The target, a bacterial protein containing a DNA mimic protein DMP19 C-terminal domain, presents an awkward chemical mix: carboxylates, amides and a few arginines, interrupted by exposed aromatic rings. A binder must cover the rings without stranding the polar groups around them. All structures and binding outcomes here were computed, and none was measured in an assay.

Target sequence: MSIFKKLFGGSDKSDCNSENKKLDLEKLLSSDDLNGSIIEVDNYIGDLCLYGDEMDKLTEQQKQFYYNQCLEREINNGGFNQYFFNSSGDFAHKTVQSLQTIGANKTAAILQKAIDQFPNSIVPEDRTERQDILEQIQETADLVWETLDQKFFSYEDDLNTLNIEFVRKNKDKF

Starting binder, 70 residues: MENLEELRKLVKEEKESTKFSPVDNYFEGVESALDALEESGNEEVAKLALETFERKGDSDGALFIIQRKL

Modelled complex:
């Protein structure tokens, strides 16, 4: 198995095509493979919203789950630098609220401290404007974000448990 | 793979226009994903990744497609 498949989790993706798959939520919520269940929900939501282009196709709860997964994916791949560089940064402020909603308050505080490196603690939703700011602040922000990445990697909030419990509580919205 | 060749060109242009050096490792990851896509020969994923890049204007969605669908 390639390292590439290992980095994407252990769930088997061979059983469905990409179109209009029904999410078997009862099966996923009964699984002992918590990380695999998170990945399956994330894949379903990603397909439903066309990887971020059709966010209006999502319920509010699906959006919150999506924001949380975008943050975790980007930070694990390249830290807060990557998170703010990519389209995930469009949702930075909403992601603070989304983390608080699931009870991930320590993680929300980490993200808020990362946001505070931007002038006036405002992360532009426009990616071009945001990337211009990143160029201007990179020397100072990089030092802070390197520390915050390490704090994120400690997983003081059990994000998988908090996210899957959010799905369980809002089952009729997923 | 015509779609992959176009995608590589777009990624190269994005990388060359980027003035934020902390994401150099990100672009290495994107290029590795393109190499895996080439090795796989998966033209369907290449087409979807290219279409996603063209729609979003950057490699972010294309990388997500490759990571989840390949």
């Amino acid at each position: 198995m390639s390292i590439f498949k290992k980095l994407f989790g252990g769930s088997d993706k061979s059983d469905c095509n990409s179109e209009n798959k029904k999410l078997d939520l009862e099966k996923l919520l009964s699984s002992d493979d918590l990380n695999g269940s998170i990945i399956e929900v994330d894949n379903y939501i990603g397909d439903l919203c066309l990887y971020g282009d059709e966010m209006d196709k999502l319920t509010e709860q699906q959006k919150q789950f999506y924001y949380n997964q975008c943050l975790e994916r980007e930070i694990n791949n390249g830290g807060f630098n990557q998170y703010f560089f990519n389209s995930s940064g469009d949702f930075a402020h909403k992601t603070v609220q989304s983390l608080q909603t699931i009870g991930a308050n320590k993680t929300a505080a980490i993200l808020q401290k990362a946001i505070d490196q931007f002038p006036n603690s405002i992360v532009p939703e426009d990616r071009t404007e945001r990337q211009d700011i990143l160029e201007q602040i990179q020397e100072t922000a990089d030092l802070v974000w390197e520390t915050l990445d390490q704090k994120f990697f400690s997983y003081e909030d059990d994000l998988n448990t908090l996210n899957i419990e959010f799905v369980r509580k809002n089952k009729d919205k997923f | 793979m015509e779609n992959l060749e176009e995608l590589r060109k777009l990624v190269k242009e994005e990388k060359e226009s980027t003035k934020f050096s902390p994401v150099d490792n990100y672009f290495e990851g994107v290029e590795s994903a393109l190499d895996a896509l080439e090795e796989s020969g998966n033209e369907e994923v290449a087409k979807l990744a290219l279409e996603t890049f063209e729609r979003k204007g950057d490699s972010d969605g294309a990388l997500f497609i490759i990571q989840r669908k390949l």

In the starting model, the binder's loop at positions 18 to 23 and its second helix lay against target N81, F85 and Q138. Its third and fourth helices faced target Y51 and nearby charges. Each variant was compared with the baseline, meaning the best design up to that point.

Bearing S to T at position 21, V to E at position 23 and L to P at position 70, the binder was predicted to bind far less strongly, and no reliable complex emerged. Binder S21 had hydrogen bonded to target Q138, V23 had rested on target F85, and L70 had no lasting partner. A carboxylate beside that ring seems unfavorable, but the three mutations were not separated.

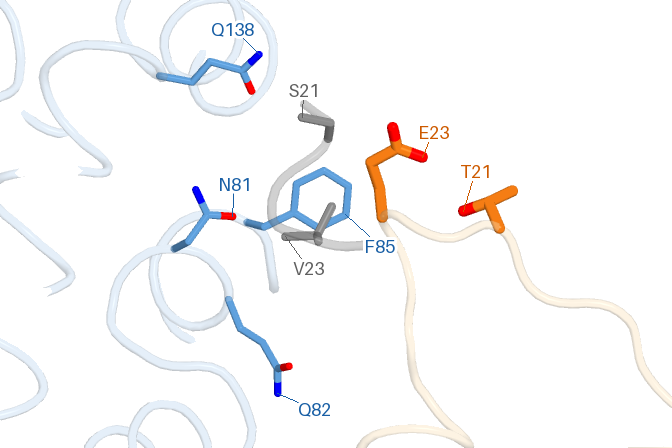
V to E at position 23 and S to T at position 21 near target N81, F85 and Q138, with old side chains gray, new ones orange and target residues blue. Throughout, dashed lines are the polar contacts of just the one model drawn; a bond that most other predictions lack is treated as absent in the text.

With S to P at position 21 and Q to V at position 67 introduced, predicted affinity rose, and this became the baseline. Position 21 gave up its hydrogen bond to target Q138, while binder P22 gained contact there. In helix 4, V67 met target F8, where glutamine had met F4. A stiffer loop or a more hydrophobic contact could account for the gain.

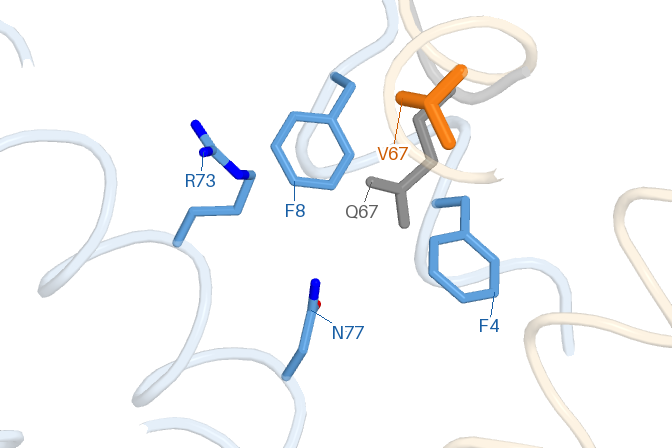
Q to V at position 67, with target F4 and F8.

The bottom line on P to N at position 22 was poorer predicted binding. Proline had touched target N81 and Q138, whereas asparagine kept only N81. Binder P21 picked up Q138, apparently without making up for the lost ring.

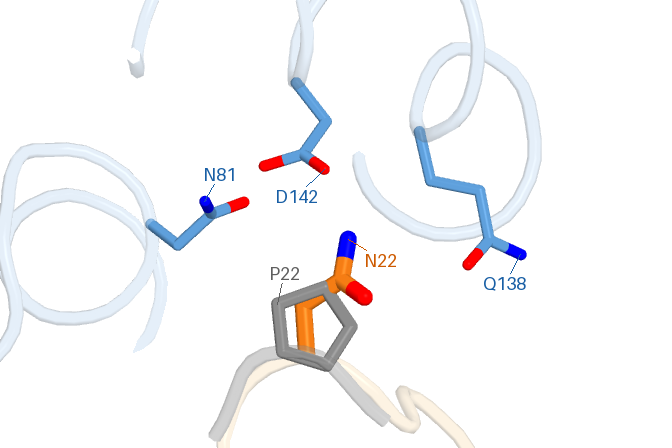
P to N at position 22, with target N81 and Q138.

T to V at position 18 plus F to Y at position 20 likely made the binder neither tighter nor looser in the model, so the baseline stood. Valine sat on target F85 as threonine had. Tyrosine kept the contacts with target N81, L134 and Q138, reached E135 and hydrogen bonded to N81, for no net benefit in this pairing.

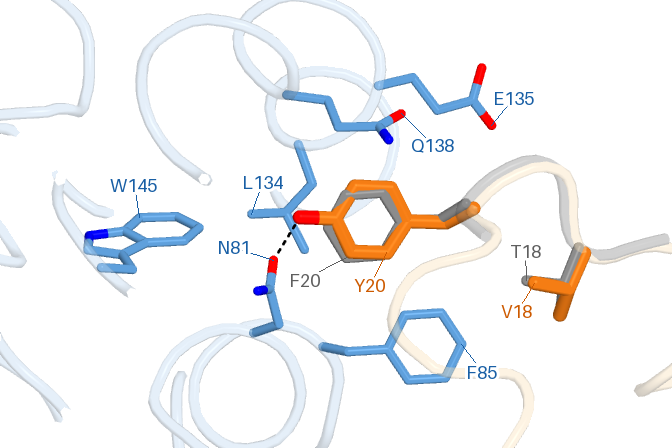
F to Y at position 20 and T to V at position 18, with target N81, F85, L134 and Q138.

Predicted binding by the variant with F to I at position 27 trailed the baseline badly, with no dependable docking. This helix 2 phenylalanine had lain against target F85. The result suggests that a flat ring matters here and that a branched hydrophobic side chain cannot stand in.

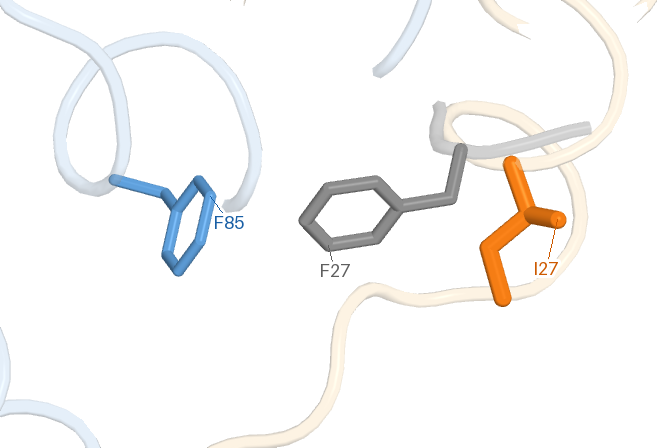
F to I at position 27 beside target F85, with the variant laid onto the earlier pose.

Carrying F to Y at position 20, K to R at position 56 and F to W at position 64, the binder was predicted to bind more strongly, and all three were kept. Y20 again hydrogen bonded to target N81. R56, in helix 3, retained the salt bridge to target D53 and added hydrogen bonds to S87 and the Y51 backbone. W64, in helix 4, extended its contacts from target Y51 and R73 to G46 and Y66. Since Y20 had brought no gain in its earlier pairing, the other two are plausible contributors, though neither was tested alone.

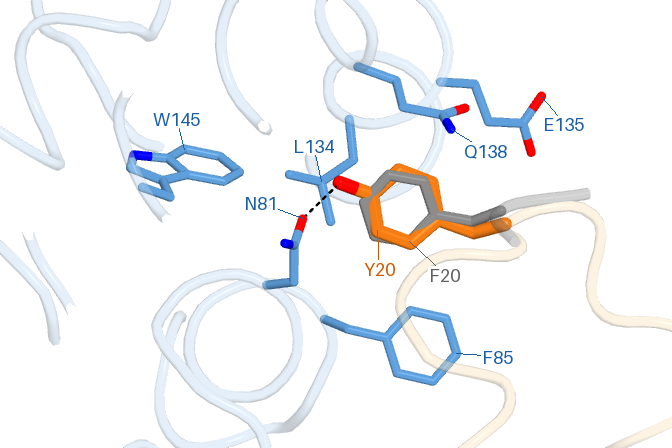
F to Y at position 20, with target N81, L134, E135 and Q138.

With Y to V at position 20, R to P at position 55 and I to L at position 66, computed affinity fell sharply and no trustworthy pose remained. Valine is probably too short to span target N81, L134 and Q138. Proline removed the side chain that paired with target D53 and may have disturbed helix 3. Binder I66 had made no consistent contact, and the blame cannot be divided.

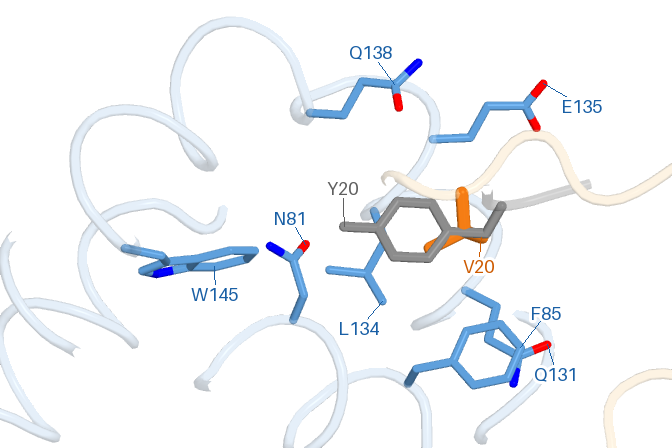
Y to V at position 20, with target N81, L134 and Q138.

For T to V at position 52, the upshot was much poorer predicted binding. The helix 3 threonine had no regular partner, while valine touched target L50 and Y51. However, the binder shifted, and its P22, V23 and Y26 lost target Q138, F85 and N86 respectively. The local gain seems to have cost it the better overall fit.

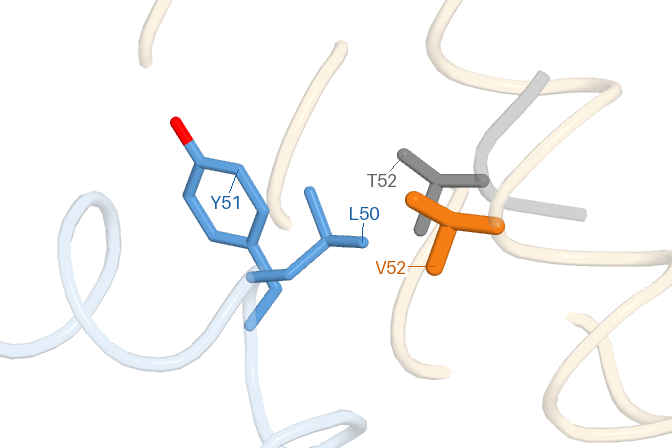
T to V at position 52, with target L50 and Y51.

F to Y at position 27, D to S at position 58 and L to I at position 63 left expected binding about the same and were not kept. Tyrosine still covered target F85, consistent with a need for a ring. In the loop before helix 4, serine replaced the salt bridge to target R127 with a hydrogen bond. Position 63 stayed out of steady contact.

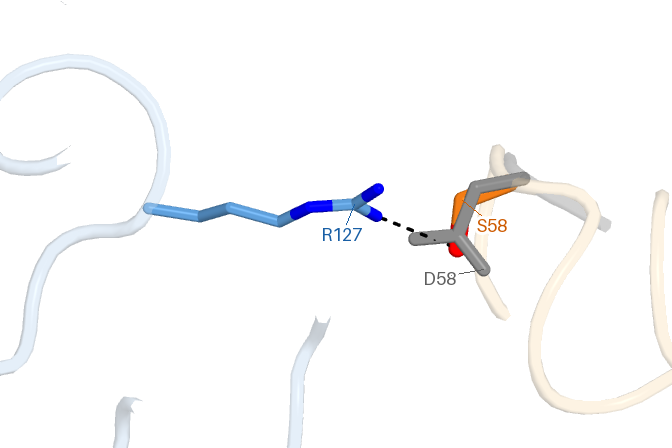
D to S at position 58, with target R127.

Modelled binding with K to D at position 19 resembled that of the baseline, which was retained. The loop lysine had only grazed target E135. Aspartate put a like charge near it, and binder R56 lost its salt bridge to target D53, yet neither seemed to matter much.

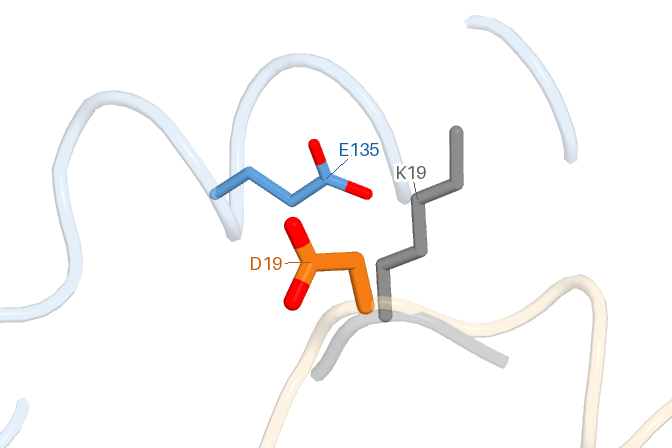
K to D at position 19, with target E135.

Bearing I to E at position 66, the binder was expected to bind far less strongly. Neither residue held a contact with the target, but the pose moved, separating binder F27 from target F85 and W64 from target Y51. The effect looks indirect, perhaps because the isoleucine helps hold helix 4 against the binder's core.

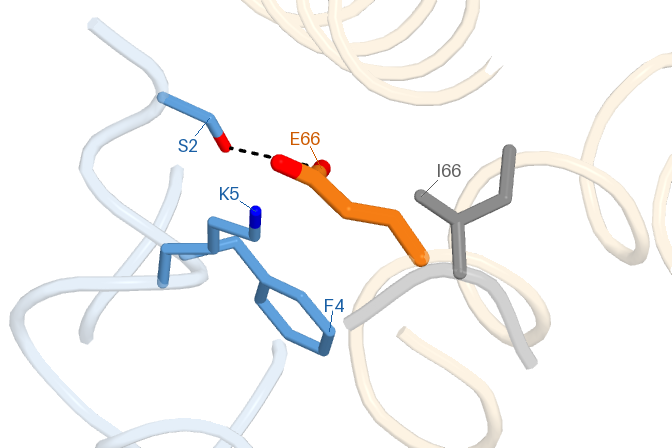
I to E at position 66, with target F4 and K5.

Once T to M at position 18 and P to Y at position 22 were introduced, predicted affinity dropped steeply. Methionine still touched target F85, and tyrosine added D142 to N81 and Q138, although binder Y20 lost target E135. Those contacts hardly explain the drop. As with asparagine, removing proline may have loosened the loop.

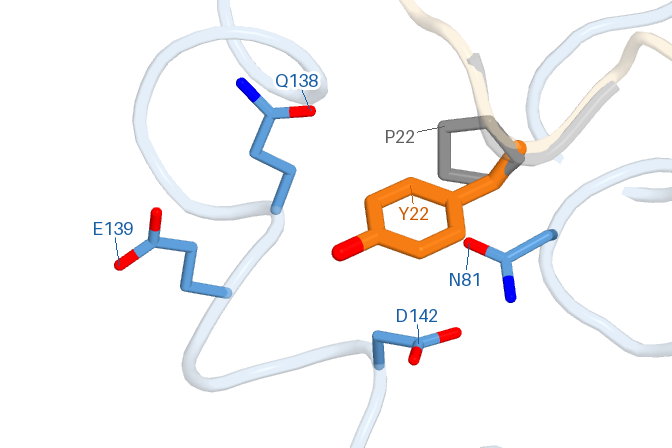
P to Y at position 22, with target N81, Q138 and D142.

The verdict on K to E at position 19, D to Q at position 58 and D to Y at position 60 was far poorer predicted binding, with no credible complex. Binder D58 had paired with target R127, and D60 had hydrogen bonded to the side chain and backbone of target S87. Other changes at 19 and 58 had been tolerated, so suspicion falls on bulky tyrosine at 60, without proof.

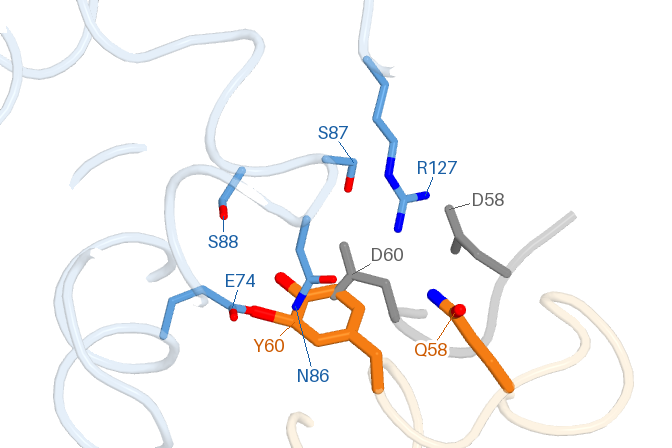
D to Y at position 60 and D to Q at position 58, with target N86, S87 and R127.

Y to R at position 20, F to S at position 27 and E to N at position 28 likely made a much looser binder in the model. The pose changed, with R20 just brushing target G78 and Q82, S27 making a backbone hydrogen bond to N76, and the previously unengaged position 28 skimming N77. Losing both rings probably released the binder from target N81 and F85.

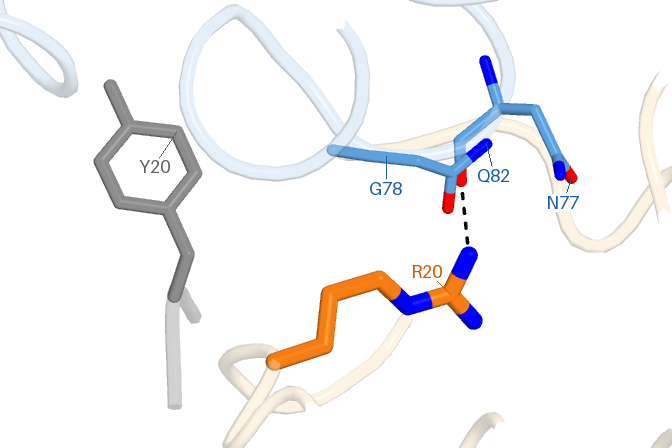
Y to R at position 20 near target G78 and Q82, with the old binder laid onto the new pose.

Predicted binding with L to Y at position 63 surpassed the baseline, and the mutation was carried forward. Leucine in helix 4 had found no steady partner, whereas tyrosine hydrogen bonded to target N77. Its length and hydroxyl probably let it reach an amide that neither leucine nor isoleucine had engaged.

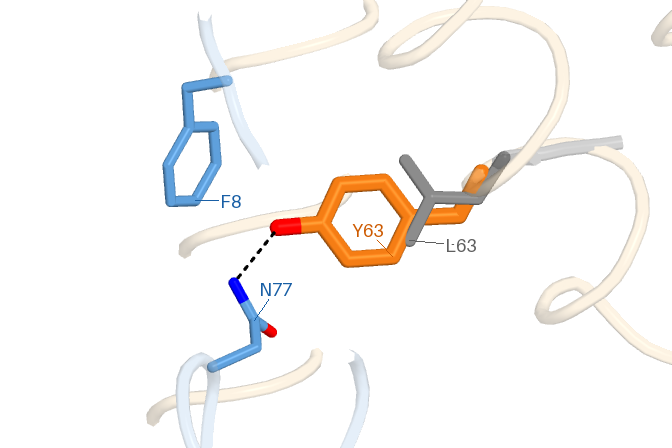
L to Y at position 63, with target F8 and N77.

With K to R at position 15, Y to L at position 63 and W to Q at position 64, the binder was predicted to bind about as strongly, leaving the baseline in place. Position 15, in helix 1, stayed off the target. The bond to target N77 disappeared, and Q64 kept target Y51 but lost Y66 and R73. The contacts do not explain this tolerance, which warns against calling either ring essential.

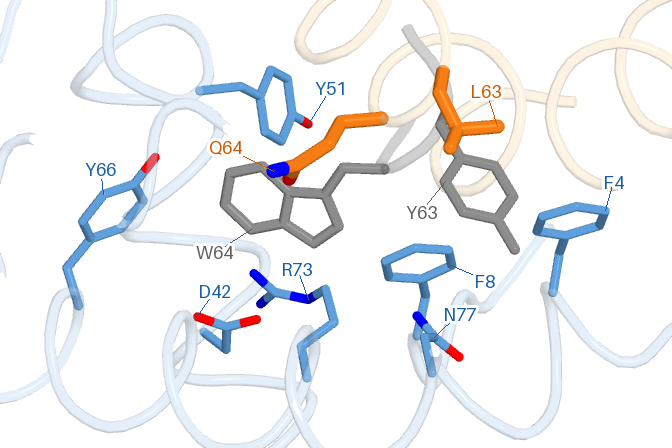
W to Q at position 64 and Y to L at position 63, with target Y51, Y66, R73 and N77.

After Y to F at position 26, S to P at position 59 and G to D at position 61, computed affinity rose, giving a new baseline. F26 lay on target Q82 and N86 as tyrosine had, position 59 remained without a partner, and D61 came only marginally against target Y51. Binder Y20 gained target F85 and T52 gained Y51, while both salt bridges to target D53 vanished. P59 and D61 may have steadied the start of helix 4, but no mutation was isolated.

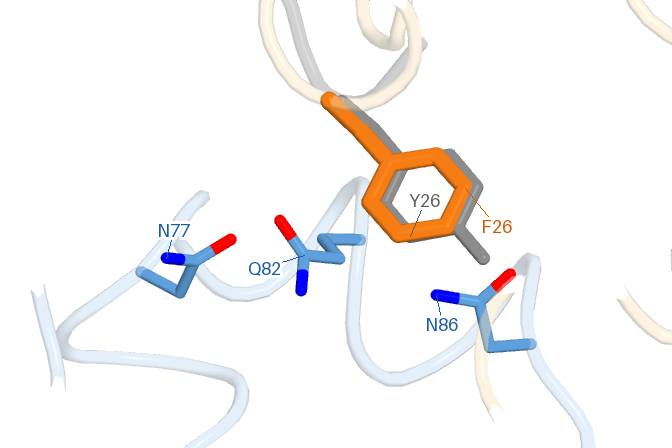
Y to F at position 26, with target Q82 and N86.

T to A at position 18, V to K at position 23 and K to Y at position 69 came out with poorer predicted binding. A18 scarcely reached target F85, and K23 left that ring to graze N81. In helix 4, Y69 traded the salt bridge with target D47 for hydrogen bonds to D47 and Y51. Thinner cover on F85 or the lost charge pair could be responsible.

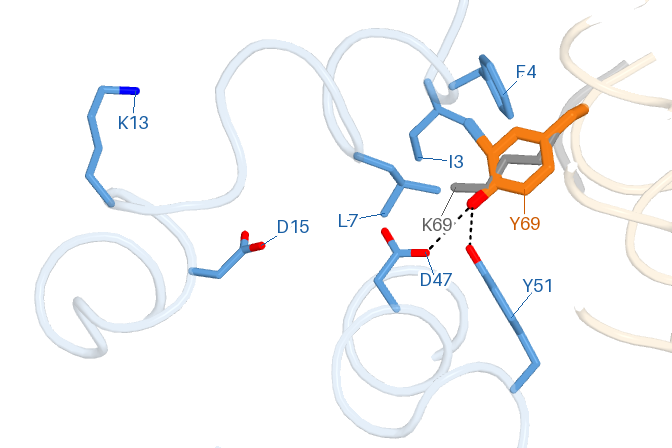
K to Y at position 69, with target D47 and Y51.

The best design overall therefore carried P21, V67, Y20, R56, W64, Y63, F26, P59 and D61. It was predicted to bind far better than the start, through a confidently modelled interface.

Final sequence: MENLEELRKLVKEEKESTKYPPVDNFFEGVESALDALEESGNEEVAKLALETFERRGDPDDAYWIIVRKL

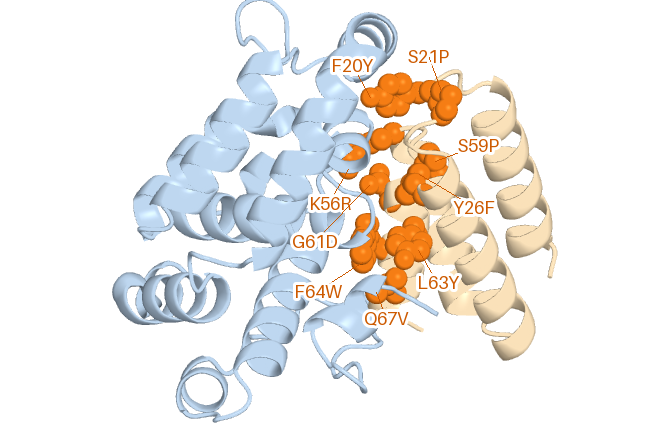
The final complex, with the target pale blue, the binder pale orange and side chains that differ from the start as orange spheres.

The predictions favor a binder that surrounds target F85 with an aromatic ring at 27 and compact side chains such as T18 and V23. They also favor a ring at 20 across target N81, L134 and Q138, with proline at 22. On helix 4, tyrosine at 63 reaching target N77 helped, and W64 and V67 ended up against target F4, although the rings at 63 and 64 appeared negotiable. Binder D58, R68 and K69 complemented target R127, D42 and D47, while salt bridges to D53 looked dispensable. The mutations to avoid, on the clearest computed evidence, are isoleucine at 27, asparagine at 22, valine at 52 and glutamate at 66. Combined mutations also argue, less firmly, against charge at 23, loss of the ring at 20 and bulk at 60.